# Side-chain swaps in an antibody against a Rhodobacterales nuclease

A helix-borne tyrosine marks this site on the target, a nuclease from Rhodobacterales, with a tryptophan and an arginine about a turn further along. The binder is an antibody Fv with VH and VL chains. Every structure and binding outcome here is computed, and none is measured.

Target sequence: MGEIALAAIFCTLIAGGETERSHGYSVGYDLHRVRVDCETASHVIEVGLDRRSSLDSVQQALFAAHLTGKHPQVLLIDTDGRVGPYETRIRAAAEMAGVRYHSMSRDYLIRWQMTHWLRSYDPLDRPGS

Starting binder: VH: QVQLQESGPGLVKPSETLSLTCTVSGFLDGPYDRHWVRQAPGKGLEWLGVIHVLGGPLYNTPFTSRLTISVDTSKNQFSLKLSSVTAADTAVYYCARGYEFDVEHWGQGTLVTVSS VL: EIVLTQSPDFQSVTPKEKVTITCRASQSVRDNLHWYQQKPDQSPKLLIKHATELMSGIPSRFSGSGSGTDFTLTINSLEAEDAATYYCQQNYGPPLTFGQGTKLEIK

Backbone model:
Amino acid sequence: MGEIALAAIFCTLIAGGETERSHGYSVGYDLHRVRVDCETASHVIEVGLDRRSSLDSVQQALFAAHLTGKHPQVLLIDTDGRVGPYETRIRAAAEMAGVRYHSMSRDYLIRWQMTHWLRSYDPLDRPGS
Amino acid sequence: QVQLQESGPGLVKPSETLSLTCTVSGFLDGPYDRHWVRQAPGKGLEWLGVIHVLGGPLYNTPFTSRLTISVDTSKNQFSLKLSSVTAADTAVYYCARGYEFDVEHWGQGTLVTVSS
Amino acid sequence: EIVLTQSPDFQSVTPKEKVTITCRASQSVRDNLHWYQQKPDQSPKLLIKHATELMSGIPSRFSGSGSGTDFTLTINSLEAEDAATYYCQQNYGPPLTFGQGTKLEIK
């Protein structure tokens, strides 16, 4: 299960937020946009894995918070059950910047999704039930 | 270290709503799941539901229509409301918490009796 | 729903003897199986998590083993304060479920 799917599980089932919400900003006369991985009523949340491509998560959360007036947060998804080198760097940066930091295991998110499927797949959704 | 304490009325009339609050001391917030578990007199343990610190509740199937679990992070509290109670809901109610579905730290428990 | 079946339901045991309690899950729970001790009028106390991990402050006479569907709690050299009801509990998938309990008494 990929990063986008795991972020959606967290955002919709746990946090009660909206995935992939887009926000505009201007540079001179040009309009640019950013997408926030998960946005709740109070927080903008960037979701990443323990890998180099996630090193920008703190900066992305801070900029999204600047645009929305909401509180910045980073969620790191742990896929190997260990605290890795990029997670360590991201957590330290988030703590120093005042960005709320949480981690969750991939397995935990899958266990949330598994239960949601059972409850959302009401027998009435099947033909003839 | 961390301590949980249940509070609320010990007697509830049938058809009314049972309302309990768990107050957490020692830590204000964290990446913990917050559980409610009950135990009818002389019976085993029954898991009622969980709420994640970020606000997502999940209820055991028999309770989905009657149960509400909520969190108030500003007060470091989480709460249980169980509507339309009957004598079958008489039990000791425990709050508990742990990391990622763990049920590690338990409150002392509070007996709630459903009686006219 | 994952059903946990404990055996035995009740056991009367002489001090210093070895006690074995089993828990069988209706489907694999991998290592997401935990053991609790509950004394009369007390809340449950976590003894062992993830099948084998002894919690801090729990005497070393307690140990856990197993994975998948079959799990065992062992008390090596039972002491008087070990008289209690013991529960297994799975958190592999919600709903979280408990075994029916095993009551240990001292002869």
């Amino acid at each position: 299960m990929g990063e986008i799917a795991l972020a959606a599980i967290f955002c919709t089932l746990i946090a009660g937020g909206e995935t992939e919400r887009s926000h505009g900003y201007s540079v001179g006369y040009d309009l640019h946009r950013v997408r926030v991985d998960c946005e709740t009523a109070s927080h903008v949340i960037e979701v990443g894995l323990d890998r180099r491509s996630s090193l920008d998560s703190v900066q992305q959360a801070l900029f999204a918070a600047h645009l929305t007036g909401k509180h910045p947060q980073v969620l790191l998804i742990d896929t190997d059950g260990r605290v890795g080198p990029y997670e360590t760097r991201i957590r330290a940066a988030a703590e120093m910047a005042g960005v709320r930091y949480h981690s969750m295991s991939r397995d935990y998110l899958i266990r949330w999704q598994m239960t949601h499927w059972l409850r959302s797949y009401d027998p009435l959704d099947r033909p003839g039930s | 270290q961390v301590q949980l304490q249940e509070s609320g009325p010990g007697l509830v009339k049938p058809s009314e709503t049972l309302s309990l609050t768990c107050t957490v001391s020692g830590f204000l917030d964290g990446p913990y799941d917050r559980h409610w578990v009950r135990q009818a007199p002389g019976k085993g343990l029954e898991w009622l539901g969980v709420i994640h610190v970020l606000g997502g509740p999940l209820y055991n199937t028999p309770f989905t229509s009657r149960l509400t679990i909520s969190v108030d992070t500003s007060k470091n509290q989480f709460s249980l409301k169980l509507s339309s109670v009957t004598a079958a809901d008489t039990a000791v109610y425990y709050c508990a918490r742990g990391y990622e579905f763990d049920v590690e730290h338990w409150g002392q428990g509070t007996l709630v009796t459903v009686s006219s | 729903e994952i059903v946990l079946t404990q055996s035995p339901d009740f056991q009367s045991v002489t001090p210093k003897e070895k006690v074995t309690i089993t828990c069988r899950a209706s489907q694999s729970v991998r290592d997401n199986l935990h053991w609790y001790q509950q004394k009369p009028d007390q809340s449950p106390k976590l003894l062992i998590k993830h099948a084998t991990e002894l919690m801090s402050g729990i005497p070393s006479r307690f140990s856990g083993s197993g994975s998948g569907t079959d799990f065992t709690l062992t008390i090596n050299s039972l002491e008087a304060e070990d008289a209690a009801t013991y529960y297994c509990q799975q958190n592999y998938g919600p709903p979280l479920t408990f075994g029916q309990g095993t009551k240990l008494e001292i002869k």

Numbering runs sequentially along each chain, not by an antibody scheme. At the start, VH Asp33, His52, Glu100 and Phe101 surround that tyrosine, target Tyr108. CDR-H2 also reaches target Phe10 and Ile14, while VL meets target Asp107, Arg111 and Thr115. Each design is made from, and compared with, the best one so far, called the parent.

## 1. VH Phe101Leu

According to the prediction, VH Phe101Leu makes the binder about as good as before at holding the target. In CDR-H3, the phenylalanine rests against target Tyr108, Arg111 and Trp112, whereas leucine reaches only Tyr108. A smaller hydrophobic group seems sufficient, but the parent stays.

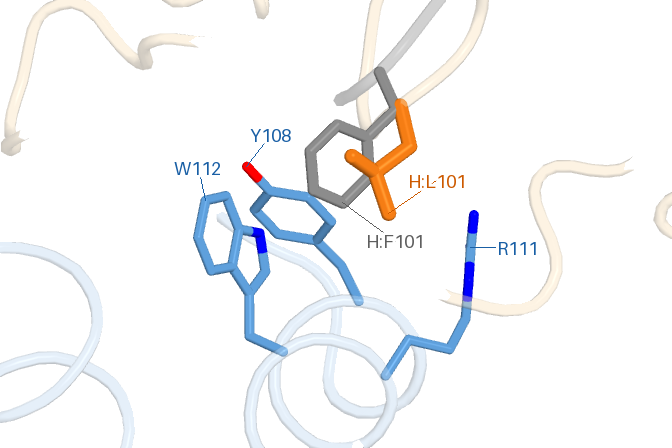
VH Phe101Leu, with the old side chain in gray, the new one in orange, and target Tyr108, Arg111 and Trp112 in blue. The close-ups each come from a single predicted structure, whose polar contacts are dashed; the text counts only contacts that most of the models share.

## 2. VL Pro94Lys

The model says VL Pro94Lys greatly weakens the interface. This CDR-L3 proline lies against target Thr115 and hydrogen-bonds to it through the backbone. The lysine variant cannot be placed reliably, so its contacts are unknown. Proline, which is kept, may hold the loop in shape.

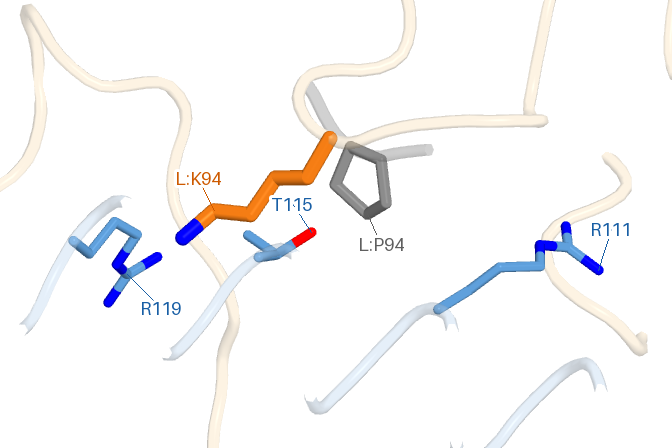
VL Pro94Lys laid onto the parent's pose, beside target Arg111, Thr115 and Arg119.

## 3. VH Glu100Gln

Under VH Glu100Gln, predicted affinity falls sharply. The CDR-H3 glutamate hydrogen-bonds to both backbone and side chain of target Ser105 and leans on Tyr108. Glutamine yields no dependable pose. Because it is similar in size but neutral, the charged carboxylate probably matters, and glutamate stays.

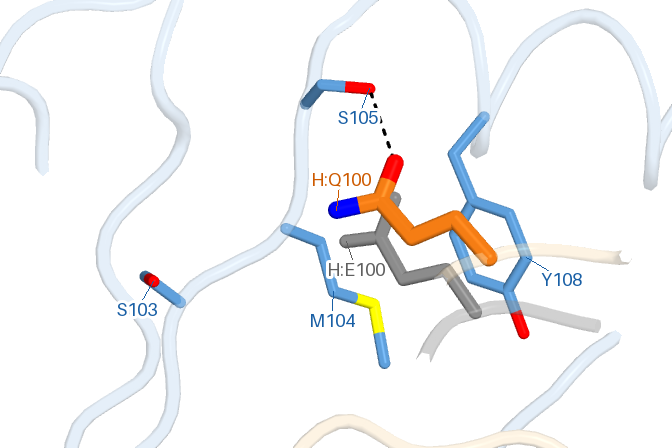
VH Glu100Gln with target Ser103, Met104, Ser105 and Tyr108.

## 4. VL Gly93Leu

The binder is changed by VL Gly93Leu, and the predicted result is better binding. Glycine has no stable contact here, while leucine reaches from CDR-L3 to target Arg111, Met114 and Thr115, plausibly covering nonpolar parts of that helix. Elsewhere, VH Pro31 meets target His102, VH Leu54 meets target Ala15, and VH Tyr59 forms a backbone hydrogen bond with target Leu118. This design becomes the parent.

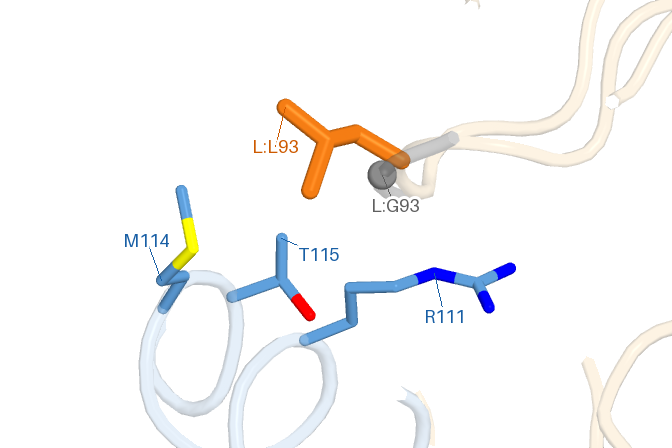
VL Gly93Leu with target Arg111, Met114 and Thr115.

## 5. VH Arg34Tyr and VL Asn32Tyr

Relative to the parent, the design with VH Arg34Tyr and VL Asn32Tyr is expected to bind better. VH position 34, in CDR-H1, makes no lasting target contact with either side chain. In CDR-L1, asparagine only grazes target Arg111, whereas tyrosine lies against it and hydrogen-bonds to target Asp107.

VH Tyr59 moves its backbone bond from target Leu118 to Arg119, and VH Asp29 regains the salt bridge to target Arg100 that it has at the start. VH Leu58 loses target Leu118, and VH Tyr99 loses its bond to target Ser103. The VL tyrosine offers the more visible explanation, but neither swap is tested alone. Both carry forward.

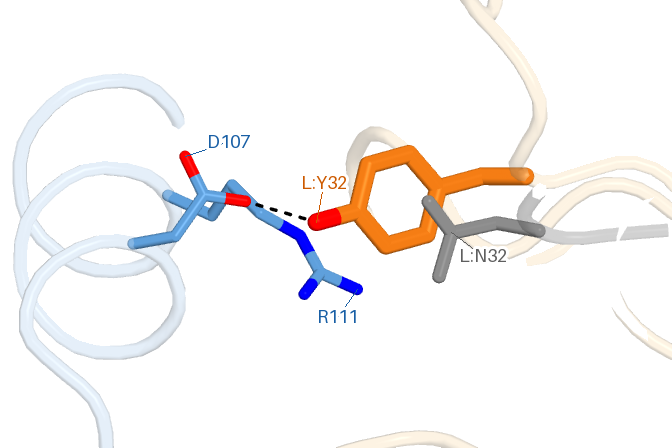
VL Asn32Tyr with target Asp107 and Arg111.

## 6. VH Asp33Glu and VH Phe101Leu

According to the prediction, VH Asp33Glu with VH Phe101Leu leaves the hold on the target about the same. The CDR-H1 aspartate touches and hydrogen-bonds to target Tyr108, which the longer glutamate only brushes. Leucine keeps target Tyr108 and Trp112 but not Arg111.

New hydrogen bonds from VH His52 to target Tyr108 and from VH Gly55 to target Ile14 may compensate, although CDR-H2 loses contact with target Met104 and Phe10. Neither swap is kept.

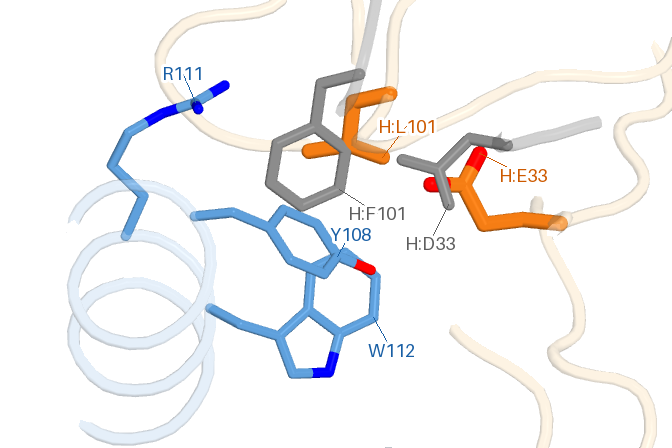
VH Asp33Glu and VH Phe101Leu with target Tyr108, Arg111 and Trp112.

## 7. VL Asp31Ser

The model says VL Asp31Ser leaves the interface about as strong as before. Neither side chain at this CDR-L1 position engages the target consistently, which may be why removing the charge matters little. The parent is unchanged.

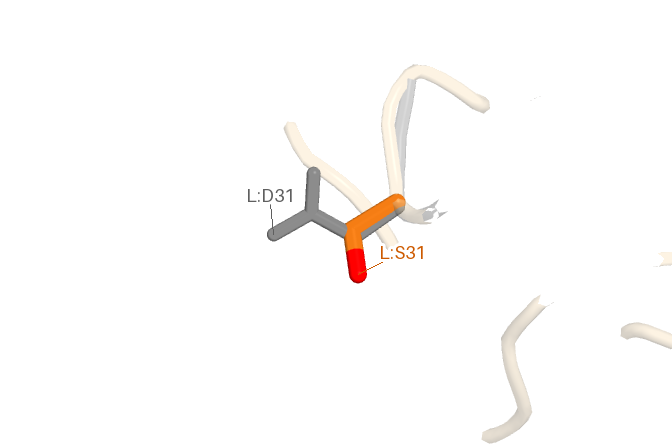
VL Asp31Ser, with no target residue close enough to draw.

## 8. VH Glu100Ile

Under VH Glu100Ile, computed affinity drops steeply, and no trustworthy pose emerges. Isoleucine's branched hydrocarbon cannot replace glutamate's hydrogen bonds to target Ser105. Taken with the glutamine result, this suggests a need for a strong hydrogen-bond acceptor. Glutamate remains.

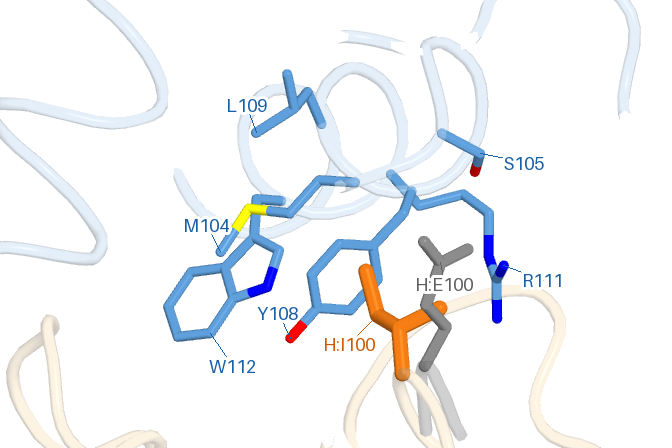
VH Glu100Ile laid onto the parent's pose, near target Met104, Ser105, Tyr108, Leu109, Arg111 and Trp112.

## 9. VL Pro94Tyr

The swap is VL Pro94Tyr, and what follows in the model is weaker binding. Tyrosine keeps proline's contact with target Thr115 and adds Arg119. However, VH Tyr59 loses its bond to that arginine, and VL Tyr92 loses both its packing and its backbone bond with target Arg111. As with lysine, removing proline may disturb the loop, so an added contact can come at a neighbour's expense. The parent stands.

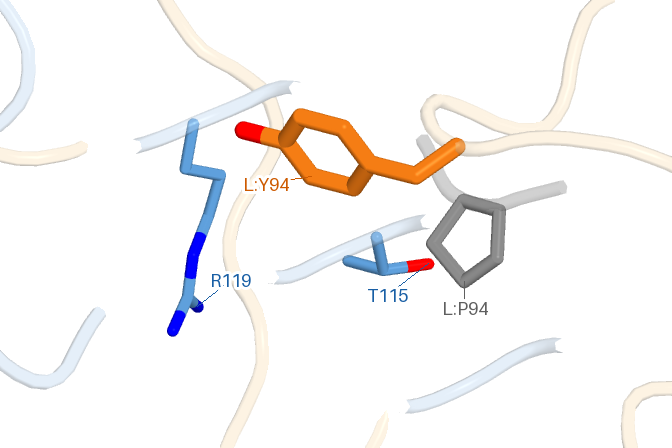
VL Pro94Tyr with target Thr115 and Arg119.

## 10. VH Gly55Arg

Relative to the parent, VH Gly55Arg is predicted to bind far worse. The CDR-H2 glycine just skims target Ile14, while arginine presses against Ile14 and Trp112. Meanwhile, packing is lost between VH Asp33 and target Tyr108, and between VH Phe101 and target Arg111. A long, charged group may crowd this hydrophobic patch, and the swap is dropped.

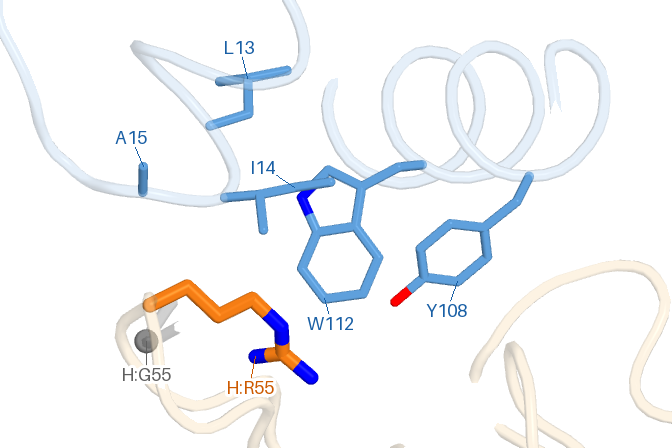
VH Gly55Arg with target Leu13, Ile14, Ala15, Tyr108 and Trp112.

## 11. VH Asp33Ile and VL Pro95Ser

According to the prediction, VH Asp33Ile with VL Pro95Ser makes the binder much worse at holding the target, leaving its placement uncertain. Isoleucine cannot make aspartate's hydrogen bond to target Tyr108. The proline has only glancing contact with target Arg119, but serine might loosen CDR-L3. Either swap could be responsible, and neither is retained.

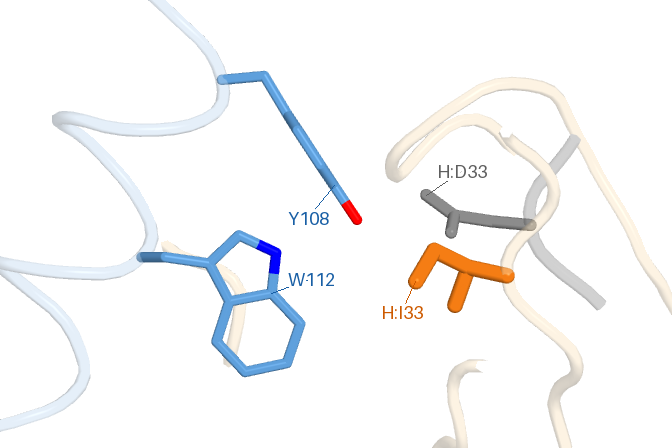
VH Asp33Ile with target Tyr108 and Trp112.

## 12. VH His52Met

The model says VH His52Met weakens the interface. In this parent, the CDR-H2 histidine contacts target Ile14 and Met104; methionine keeps both and adds Tyr108. Yet VH Asp33, Leu54 and Phe101 lose their packing against target Tyr108, Phe10 and Arg111, respectively. The rigid, polar ring may organize its surroundings better than a flexible chain does. Histidine stays.

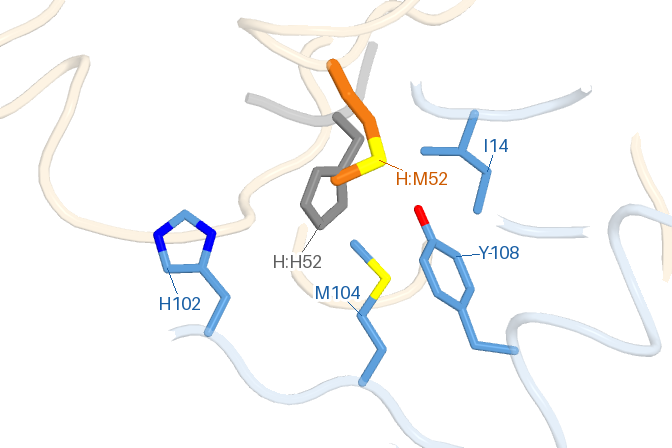
VH His52Met with target Ile14, His102, Met104 and Tyr108.

## 13. VH Asp33His and VL Leu93Gln

Under VH Asp33His and VL Leu93Gln, predicted affinity goes down a long way, with no reliable pose to inspect. A bulkier ring replaces the carboxylate bonded to target Tyr108, and a polar amide replaces the leucine against target Arg111 and Met114. Both changes could hurt, but their effects cannot be separated. The parent is kept.

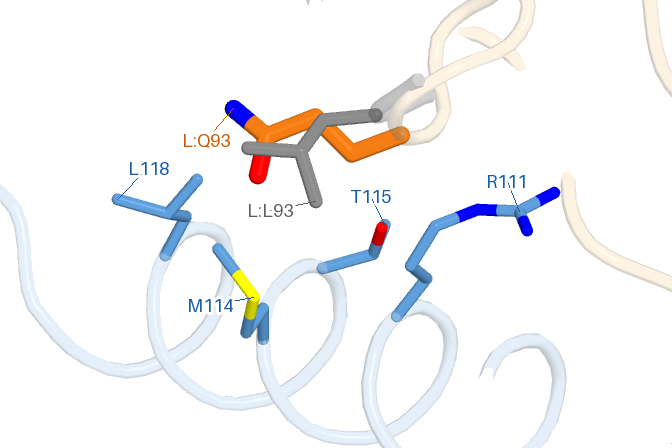
VL Leu93Gln with target Arg111, Met114, Thr115 and Leu118.

## 14. VH Pro57Arg

The binder is changed by VH Pro57Arg, and modelled binding improves. The CDR-H2 proline has no persistent contact, and arginine only brushes target Leu13, Trp112 and Ser129. The salt bridge from VH Asp29 to target Arg100 disappears. These contacts do not explain the gain, but the design becomes the parent.

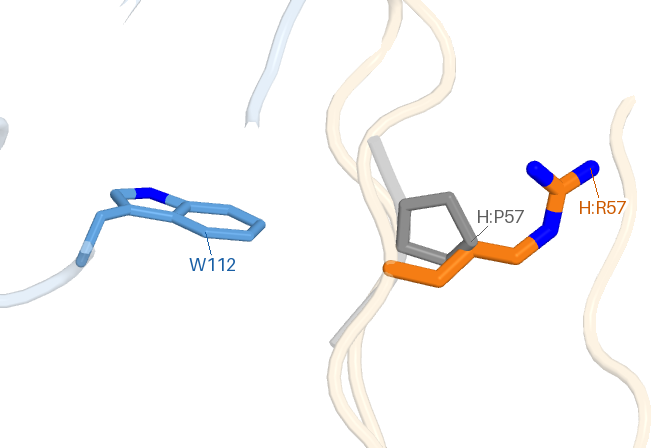
VH Pro57Arg with target Trp112.

## 15. VH Gly56Trp and VH Tyr59Ala

Relative to the parent, the CDR-H2 pair VH Gly56Trp and VH Tyr59Ala is expected to bind far worse. Glycine's backbone bond with target Ile14 gives way to a tryptophan that bonds to the backbone of target Leu13 and touches Leu13, Ile14, Trp112 and Arg119. Alanine loses the tyrosine's backbone bond to target Arg119.

The binder shifts, separating VH Pro31 from target His102 and moving VH Leu58 from target Thr115 to Arg119. Added bulk, lost support or both may be the cause. Neither swap carries forward.

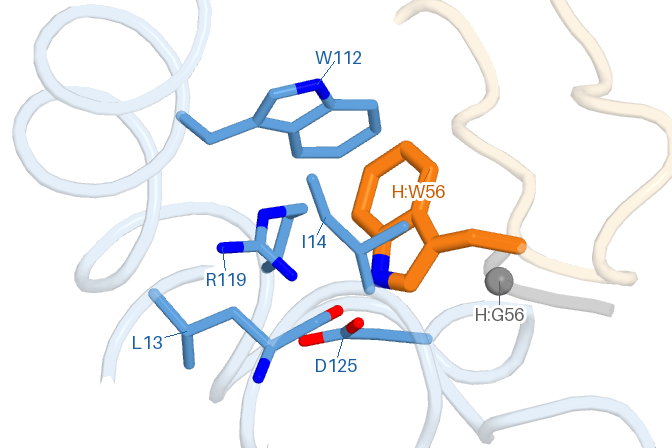
VH Gly56Trp with target Leu13, Ile14, Trp112, Arg119 and Asp125.

## 16. VH Glu100Tyr

According to the prediction, VH Glu100Tyr makes the binder worse at holding the target. Tyrosine gives up the bonds to target Ser105, bonds to the Ser103 backbone instead, and lies against Met104 and Tyr108. As the binder repositions, VH Asp29 engages target Arg100 and His102, but VH Pro31, His52 and Tyr59 lose contacts. The substitute bond may explain why tyrosine costs less than glutamine or isoleucine. Glutamate is retained.

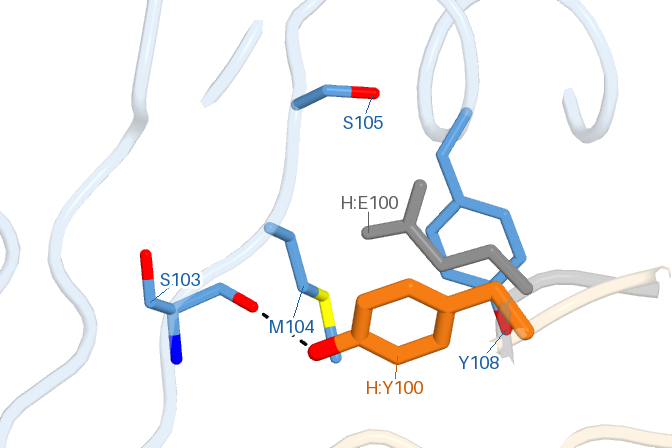
VH Glu100Tyr with target Ser103, Met104, Ser105 and Tyr108.

## The resulting binder

Design 14 is the best overall and is predicted to bind far better than the start. It carries VH Arg34Tyr, VH Pro57Arg, VL Asn32Tyr and VL Gly93Leu.

Final sequence: VH: QVQLQESGPGLVKPSETLSLTCTVSGFLDGPYDYHWVRQAPGKGLEWLGVIHVLGGRLYNTPFTSRLTISVDTSKNQFSLKLSSVTAADTAVYYCARGYEFDVEHWGQGTLVTVSS VL: EIVLTQSPDFQSVTPKEKVTITCRASQSVRDYLHWYQQKPDQSPKLLIKHATELMSGIPSRFSGSGSGTDFTLTINSLEAEDAATYYCQQNYLPPLTFGQGTKLEIK

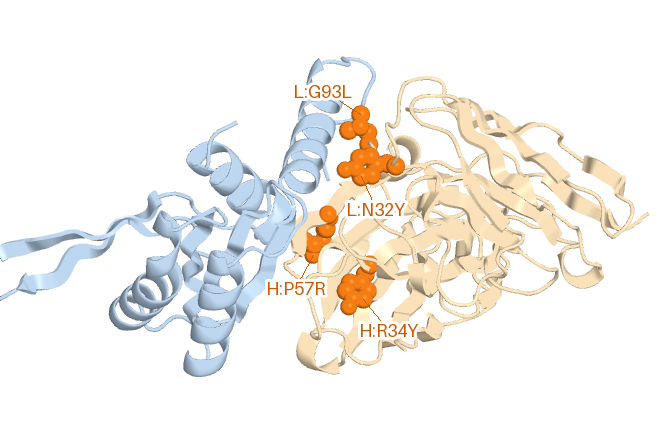
The whole final complex, with the target in pale blue, the binder in pale orange and the side chains that differ from the start as orange spheres.

## What this target wants

Around target Tyr108, the predictions favor glutamate at VH 100, bonded to target Ser105, and histidine at VH 52. VH 101 accepts phenylalanine or leucine. An acidic residue looks safest at VH 33, though that evidence comes only from paired swaps.

Along the helix bearing target Arg111, they favor hydrophobic leucine at VL 93 and rigid proline at VL 94. Tyrosine at VL 32, reaching target Asp107, is favored together with tyrosine at VH 34.

Near target Ile14, they favor glycine at VH 55 and probably VH 56, with arginine at VH 57 for reasons that remain unclear. They argue against adding bulk at those glycines, removing the VH 100 carboxylate or replacing VL Pro94, even when the new side chain makes contacts of its own.